# Substitutions in an antibody Fv against a bacterial flagellar protein

The target is a bacterial flagellar protein, possibly a single domain of it: MNDIDIKRISTPITTGIPHRSPQDVADSTSCRSFKDILQERIDTATGVNFSRHAINRVMEREIDLSGENLERLNEAIKLAEEKGLDDTLILLDEAAFIVSVKNNTVITTVNKDEMTGNVFTNIDGTVVI

The starting Fv, with each chain numbered sequentially, is: VH: EVQLQESGAELMKPGASVKISCKATGYLSVSDTAEWIKQRPGHSLEWIGEILVHFNPIYYNEKVKGKVTFTADASSNTAYMQLSSLTSEDSAVYYCARWDDDSDYWGQGTTLTVSS VL: DIELTQSPATLSVTPGDSVSLSCRASQSVKQFLHWYQQKSHESPRLLIKYANTLESGIPSRFSGSGSGTDFTLSINSVETEDFGVYFCQQDYSDHVTFGGGTKLDIK

Here is the predicted structure of the unmutated complex.
Amino acid sequence: MNDIDIKRISTPITTGIPHRSPQDVADSTSCRSFKDILQERIDTATGVNFSRHAINRVMEREIDLSGENLERLNEAIKLAEEKGLDDTLILLDEAAFIVSVKNNTVITTVNKDEMTGNVFTNIDGTVVI
Amino acid sequence: EVQLQESGAELMKPGASVKISCKATGYLSVSDTAEWIKQRPGHSLEWIGEILVHFNPIYYNEKVKGKVTFTADASSNTAYMQLSSLTSEDSAVYYCARWDDDSDYWGQGTTLTVSS
Amino acid sequence: DIELTQSPATLSVTPGDSVSLSCRASQSVKQFLHWYQQKSHESPRLLIKYANTLESGIPSRFSGSGSGTDFTLSINSVETEDFGVYFCQQDYSDHVTFGGGTKLDIK
Repeated sequence: MNDIDIKRISTPITTGIPHRSPQDVADSTSCRSFKDILQERIDTATGVNFSRHAINRVMEREIDLSGENLERLNEAIKLAEEKGLDDTLILLDEAAFIVSVKNNTVITTVNKDEMTGNVFTNIDGTVVI
Repeated sequence: EVQLQESGAELMKPGASVKISCKATGYLSVSDTAEWIKQRPGHSLEWIGEILVHFNPIYYNEKVKGKVTFTADASSNTAYMQLSSLTSEDSAVYYCARWDDDSDYWGQGTTLTVSS
Repeated sequence: DIELTQSPATLSVTPGDSVSLSCRASQSVKQFLHWYQQKSHESPRLLIKYANTLESGIPSRFSGSGSGTDFTLSINSVETEDFGVYFCQQDYSDHVTFGGGTKLDIK
């Protein structure tokens, strides 16, 4: 009779909606991560990738990635490229960025507190803006 | 295709030091971050800290400051963790993970036993 | 540090059941919350990243939801290979933390 109530139950219930909750940035069909969405916004402004570590630091420290600051970052990267730098430390206001110019990627951001006691390697130049 | 190999199990005396290695084969980008995680039997995972393998910034859990030292050799894709002044509380499995953008890779774990 | 509290501590189920596991953060981690599975004597395995994004190679019966402080891992139609311990992990702060784990046992 209702021998296979399992089929009816599993179909409408297990595909049910209770496991979907509101999300800050994702829509109901999104397969892209929050990091991917944020990177797309950055790409639109600059064409520069942010690493996983860089994204986390930017979000945690509430670093201002307004269009003006992204443009300044992009100009510093272009200057580093013109000077033939591969891997660069970019100083922008109170933040420092480790950038792989050849990979067009911001590796991380560093504040003044983190510079004390840390050693940075494989940096072949510094751009101050 | 990325594989991590940690150094083998260690049996140590109290007060000694040990250096655990974590070598990666396969491609990892310059964004490669080596994470170290401790797990005592029947306990959860405890983050020890991280090192950016290519560029060298280091971040420690404050609870292990002075106990732990990280180093890395980017040319060999190898990260190292040294534990000093060993006590029985350091007996655990120590995992190395490499977090590379949207991917993570885990070593097999290194079992450290500190006997009295 | 951001404390992650998982509940329940243990959940006993029969294969075919659907389950939900909770992780609550002591302060907002936005969507920087990830889920791992650990089977006995194995390394942790990433299942869900950024609260709701399925890791490549993970079966679609796993899903994640939530943001801010309240997060859920869901497993539709648990299979025998799913038994083990599940951990949530945040990397929103520069001091990474893990939850205490939820053990998923066969009934």

All structures and binding outcomes here come from computational prediction, and none has been measured.

## Round 1: light-chain Q31->K + S93->Y

Light-chain Q31 rests against target F34, and light-chain S93 grazes target E60. Q31->K + S93->Y yields a binder predicted to grip about as firmly as the starting design, which remains the parent, the best design so far.

Neither new residue keeps a steady contact. The pose shifts, and heavy-chain E50 loses its salt bridge to target R57 while other heavy-chain residues gain packing, so gains may offset losses.

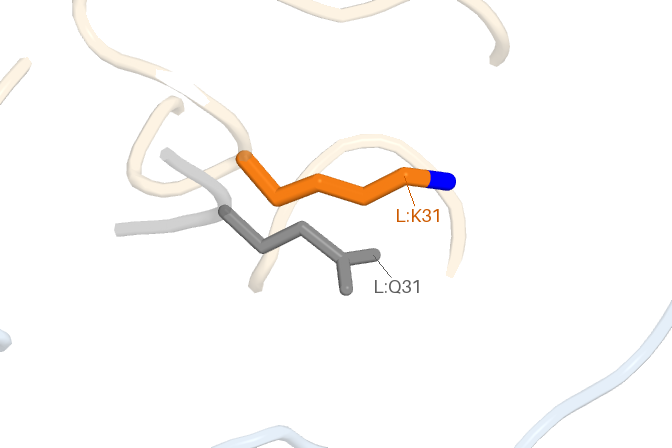
Light-chain Q31->K, with the old binder overlaid on the new pose, shows the old side chain in gray and the new in orange, with no target residue (blue in close-ups) near enough to draw. The close-ups each come from a single predicted structure, whose polar contacts are dashed; some don't hold up in repeat predictions, and the text doesn't count them.

## Round 2: heavy-chain F55->Y

Heavy-chain F55, in CDR-H2, sits among target D87, I98, I107 and I123 and pairs its backbone with that of target T121. The substitution modeled here is F55->Y, and it appears to enhance binding. This design becomes the parent.

Tyrosine keeps those contacts and adds a hydrogen bond to target D87, plus one from its backbone to target T121. It probably suits this mixed site because the ring covers the isoleucines while the hydroxyl reaches the carboxylate.

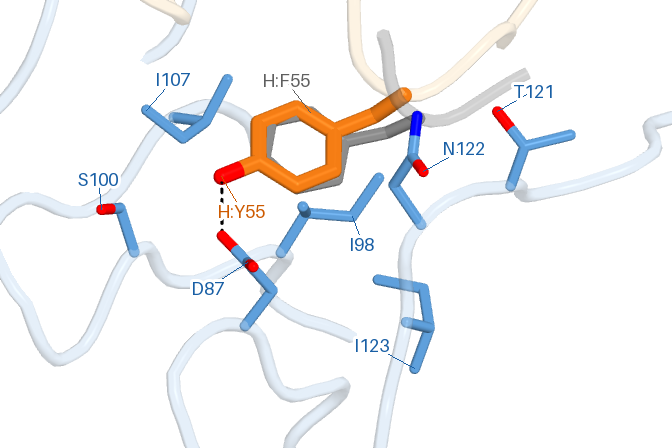
Heavy-chain F55->Y is shown among target residues including D87, I98, I107, T121 and I123.

## Round 3: light-chain L54->I + Y92->K

Light-chain L54 only brushes target S30, while light-chain Y92 lies against target E60. Given L54->I + Y92->K, the binder will likely bind much as before, and the parent stays.

In a shifted pose, light-chain I54 has no lasting contact and K92 just reaches target N56 and E60. The lysine forms no salt bridge, which may be why its charge brings no benefit.

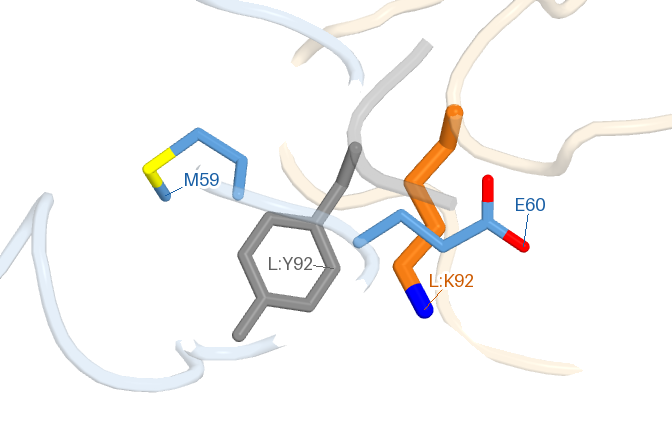
Light-chain Y92->K is shown beside target M59 and E60.

## Round 4: light-chain S93->N

Light-chain S93, in CDR-L3, makes only glancing contact with target E60. After S93->N, predicted affinity roughly holds, and the parent is kept.

The longer asparagine settles against target E60, but light-chain Y92 loses its own packing there, and heavy-chain Y55 loses a hydrogen bond to target T121. This looks like an even trade.

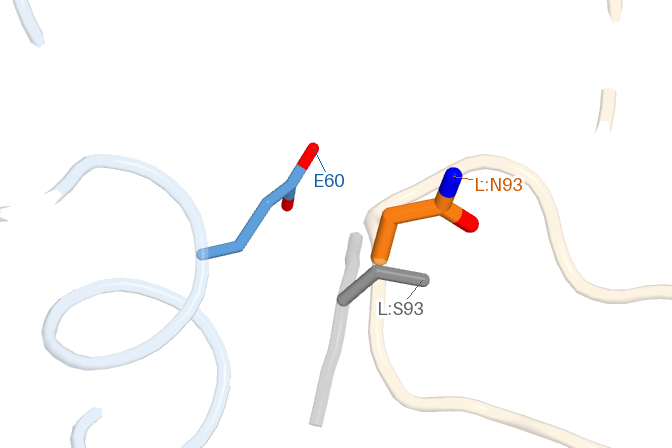
Light-chain S93->N is shown with target E60.

## Round 5: heavy-chain Y55->D + light-chain D94->T

Heavy-chain Y55 occupies the isoleucine-rich site by target D87. Light-chain D94 forms salt bridges with target R57 and R61 but also lies near the target's acidic E60 and E114. For the Y55->D + D94->T variant, predicted binding deteriorates sharply, and the pair is discarded.

The Fv adopts a different pose. Heavy-chain D55 pairs with target R57, close to E60 and E114, while light-chain T94 meets target K35. A carboxylate probably fits poorly among isoleucines and beside another aspartate, although this round cannot separate the two substitutions.

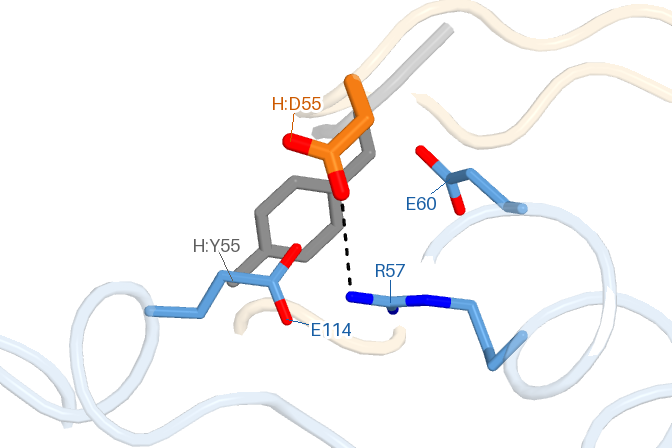
Heavy-chain Y55->D is shown with target R57, E60 and E114, the old binder overlaid on the new pose.

## Round 6: heavy-chain Y55->H

Heavy-chain Y55 bonds to target D87 and covers target I98, I107 and I123. Y55->H yields a binder expected to grip less firmly than the parent, so tyrosine stays.

Histidine retains the bond to target D87 but no longer reaches I123. Heavy-chain H54 and N56 also lose hydrogen bonds to target T121 and V119, respectively. A polar contact alone seems insufficient here, and a larger, more hydrophobic ring may help seat the whole loop.

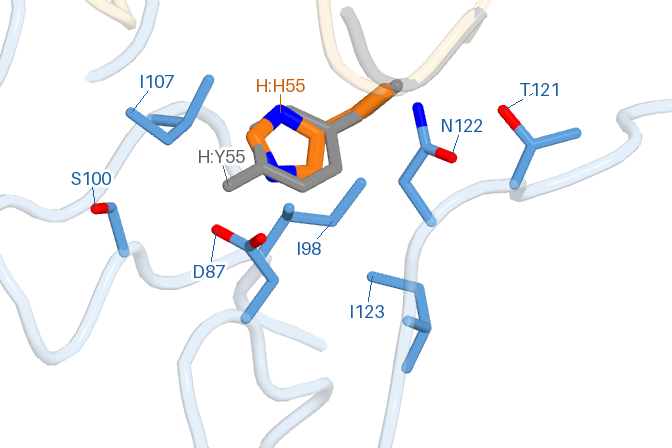
Heavy-chain Y55->H is shown among target residues including D87, I98, I107 and I123.

## Round 7: heavy-chain E50->Y + W99->Y

Heavy-chain E50 hydrogen-bonds to target H53 and forms a salt bridge with target R57, while heavy-chain W99 leans on target R52. Modeling E50->Y + W99->Y suggests that the pair impairs binding, and neither is kept.

The pose shifts. Heavy-chain Y50 merely rests against target H53, while heavy-chain Y99 maintains the R52 contact and bonds to H53. Even a new salt bridge from heavy-chain D104 to target R52 does not compensate. The cost could lie in losing the glutamate's charge, the tryptophan's broad face, or both.

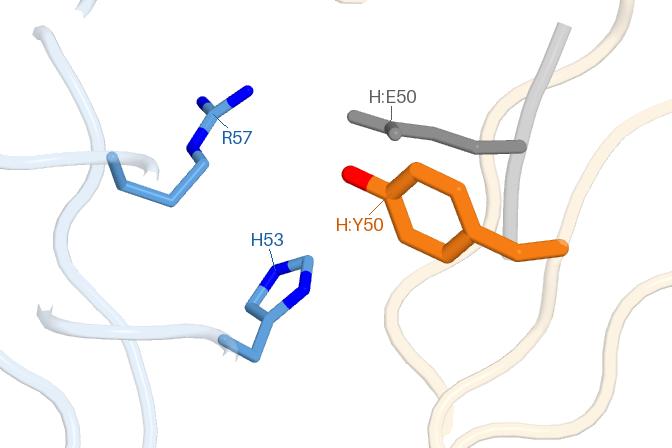
Heavy-chain E50->Y is shown with target H53 and R57.

## Round 8: heavy-chain I58->L

Heavy-chain I58, in CDR-H2, hydrogen-bonds to target N118 through its backbone. If the binder is given I58->L, it is expected to bind about equally well, leaving the parent in place.

Leucine makes the same bond. A contact made by the backbone plausibly tolerates a side chain of similar size and character.

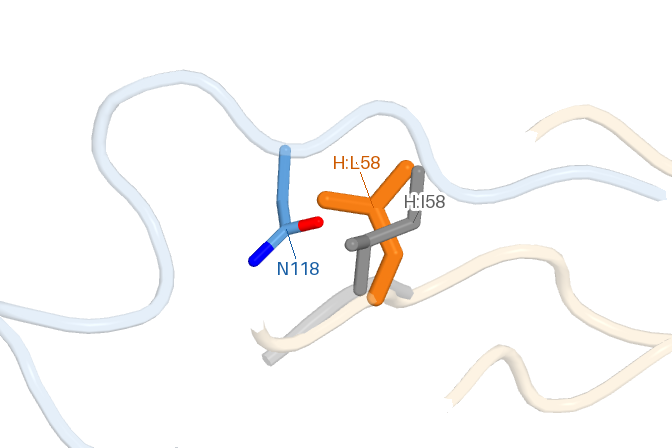
Heavy-chain I58->L is shown next to target N118.

## Round 9: heavy-chain Y59->T + light-chain D94->T

Heavy-chain Y59 lies against target H53. Light-chain D94 sits between the target's basic R57 and R61 and its acidic E60 and E114. As a result of Y59->T + D94->T, computed affinity increases, and both enter the parent.

Heavy-chain T59 only skims target R57. Light-chain T94 gives up the salt bridges, stays against target R57, and bonds to target E60 through both side chain and backbone. A neutral hydroxyl may suit this patch of mixed charge by avoiding repulsion, though neither substitution is tested alone. The result also points to heavy-chain Y55->D as the likelier problem in round 5.

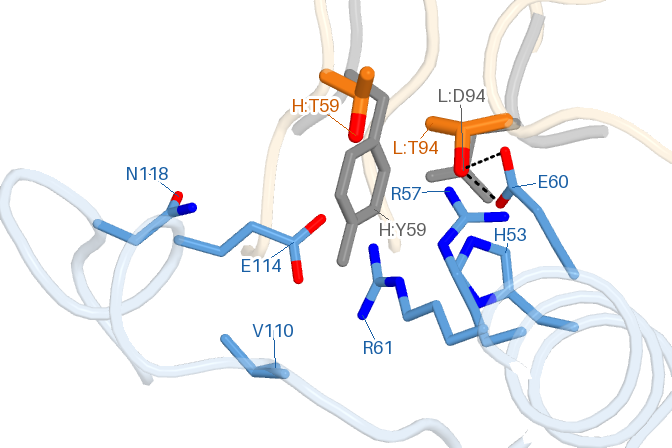
Light-chain D94->T + heavy-chain Y59->T is shown with target residues including H53, R57, E60, R61 and E114.

## Round 10: light-chain T94->S

Light-chain T94 contacts target R57 and hydrogen-bonds to target E60. For the T94->S variant, modeled binding persists nearly unchanged, and the parent keeps threonine.

Serine loses the backbone bond to target E60 but preserves the side-chain bond and the packing against R57. The shared hydroxyl probably matters more than threonine's methyl group.

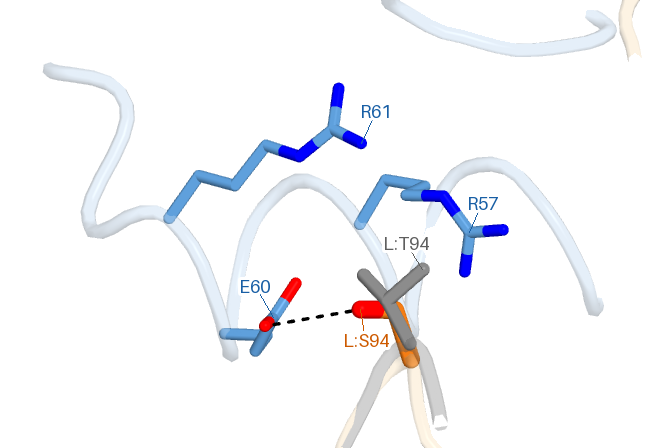
Light-chain T94->S is shown with target R57, E60 and R61.

## Round 11: light-chain F32->Y

Light-chain F32, in CDR-L1, nestles among target F34, I55, N56 and M59. F32->Y yields a binder with a weaker predicted grip than the parent, and it is dropped.

The pose shifts, leaving the tyrosine in faint contact with target N56 and M59, and light-chain Y50 and T53 lose packing too. This largely hydrophobic site probably lacks room or a partner for the hydroxyl. Compare round 2, where the same substitution finds a carboxylate to bond with.

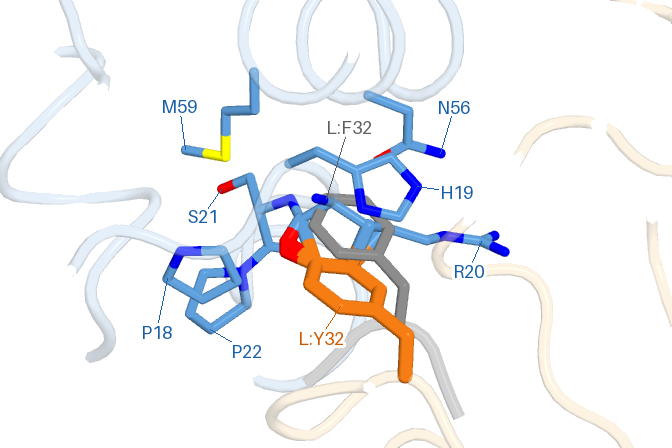
Light-chain F32->Y is shown with target N56, M59 and the stretch from P18 to P22.

## Round 12: heavy-chain I58->F

Heavy-chain I58 engages target N118 only through its backbone. The case modeled here is I58->F, which appears to impair binding, so isoleucine remains.

Phenylalanine preserves the bond and even adds packing against target N118, so the contacts do not explain the loss. Since leucine is tolerated, the ring's bulk or shape is one possibility.

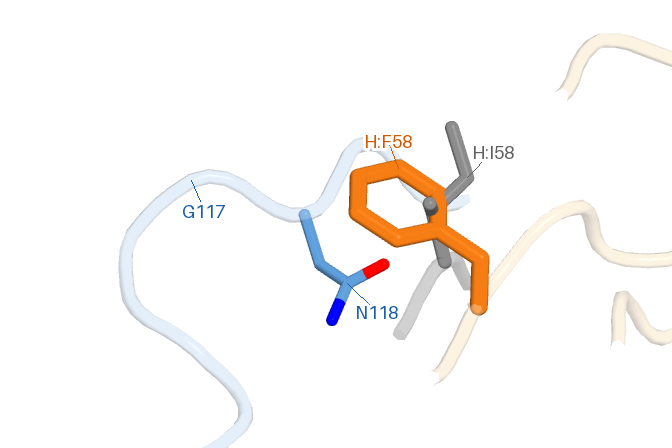
Heavy-chain I58->F is shown beside target G117 and N118.

## Round 13: light-chain D91->K

Light-chain D91, in CDR-L3, forms a salt bridge with target R52 and bonds to target N56 through side chain and backbone. Given D91->K, the binder is predicted to bind far worse, and the parent stands.

Lysine retains only the backbone bond. The pose shifts, and light-chain Y50 comes away from target S33 and F34. The likely cause is the charge reversal, which replaces attraction to the target's arginine with repulsion.

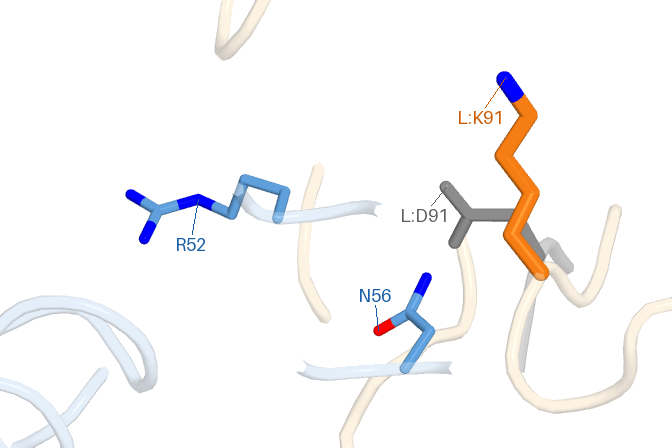
Light-chain D91->K is shown with target R52 and N56.

## Round 14: light-chain K30->S

Light-chain K30, in CDR-L1, forms a salt bridge with target D3. Following K30->S, computed affinity stays about level, and the parent retains lysine.

Serine just brushes target F34, and light-chain Y92 loses its packing against target M59. The lost salt bridge apparently contributes little, perhaps because a partner so near the end of the target chain is mobile.

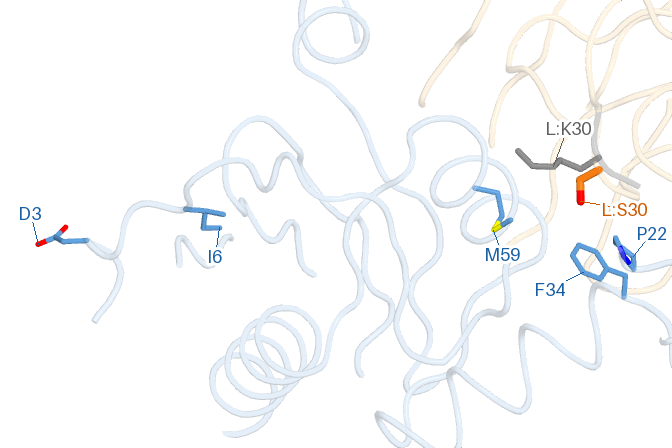
Light-chain K30->S is shown with target D3, I6, P22, F34 and M59.

## Round 15: heavy-chain H54->Q

Heavy-chain H54 bonds through its backbone to target T121 and N122 and also rests against N122. For the H54->Q variant, binding is predicted to remain much the same, and the parent is unchanged.

Glutamine keeps only the backbone bond to target N122, while light-chain K30 gains a contact with target S10. The histidine ring itself seems dispensable.

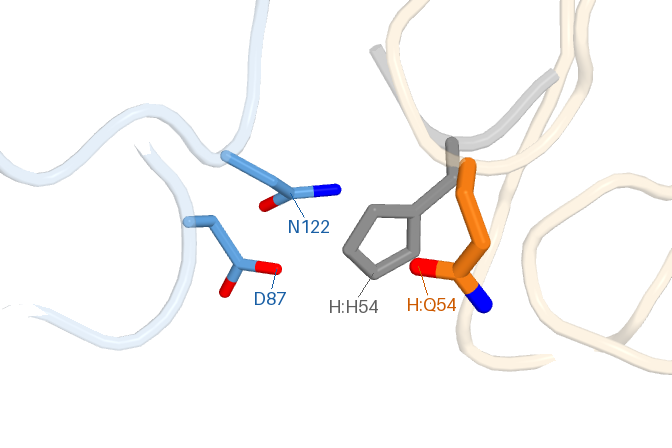
Heavy-chain H54->Q is shown with target D87 and N122.

## Round 16: light-chain Y92->L

In the current parent, light-chain Y92 lies against target M59. Y92->L yields a binder predicted to grip more firmly, and it is carried forward.

Leucine contacts both M59 and E60 of the target. Light-chain K30 gains a hydrogen bond to the backbone of target M59, and light-chain T94 gains one to target R57. A compact hydrophobic side chain may fit this helix better than tyrosine or the lysine of round 3, letting its neighbors settle in.

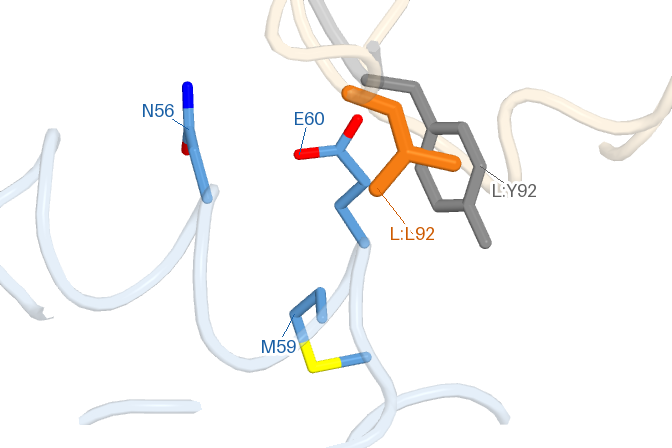
Light-chain Y92->L is shown with target N56, M59 and E60.

## Heavy-chain F55->Y + Y59->T with light-chain Y92->L + D94->T

The best design overall carries these four substitutions. It is predicted to bind far better than the start, and its interface is modeled with confidence.

Its sequence is: VH: EVQLQESGAELMKPGASVKISCKATGYLSVSDTAEWIKQRPGHSLEWIGEILVHYNPITYNEKVKGKVTFTADASSNTAYMQLSSLTSEDSAVYYCARWDDDSDYWGQGTTLTVSS VL: DIELTQSPATLSVTPGDSVSLSCRASQSVKQFLHWYQQKSHESPRLLIKYANTLESGIPSRFSGSGSGTDFTLSINSVETEDFGVYFCQQDLSTHVTFGGGTKLDIK

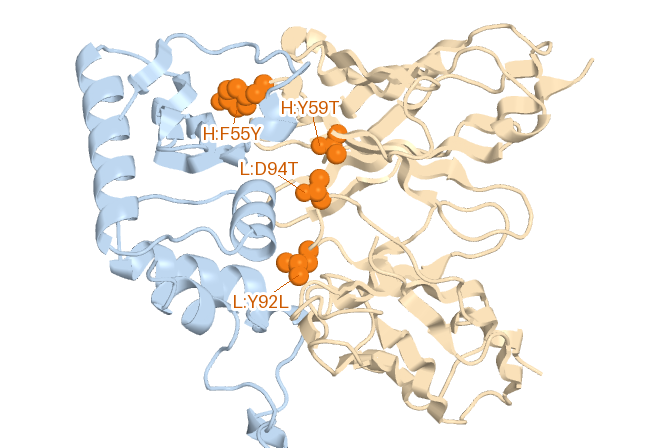
The whole final complex is shown with the target in pale blue, the binder in pale orange, and side chains that differ from the start as orange spheres.

## What this target wants from a binder

On the heavy chain, the predictions favor a large aromatic ring at position 55. Tyrosine does best, covering target I98, I107 and I123 while bonding to D87. The surrounding CDR-H2 loop hydrogen-bonds along target N118 to N122, largely through backbone atoms, and accepts isoleucine or leucine at heavy-chain position 58. Heavy-chain E50 and W99, facing target R52, H53 and R57, fare better than a pair of tyrosines.

On the light chain, the predictions favor phenylalanine at position 32 against target F34, I55 and M59, aspartate at 91 opposite target R52, and leucine at 92 against target M59 and E60. A small hydroxyl side chain suits light-chain position 94, though its gain is seen only alongside heavy-chain T59.

The predictions argue most strongly against a positive charge at light-chain position 91 and, with less certain attribution, an acid at heavy-chain position 55. They also disfavor heavy-chain H55, heavy-chain F58 and light-chain Y32. The substitutions tried at light-chain positions 30, 31, 54 and 93 and at heavy-chain position 54 leave predicted binding about the same.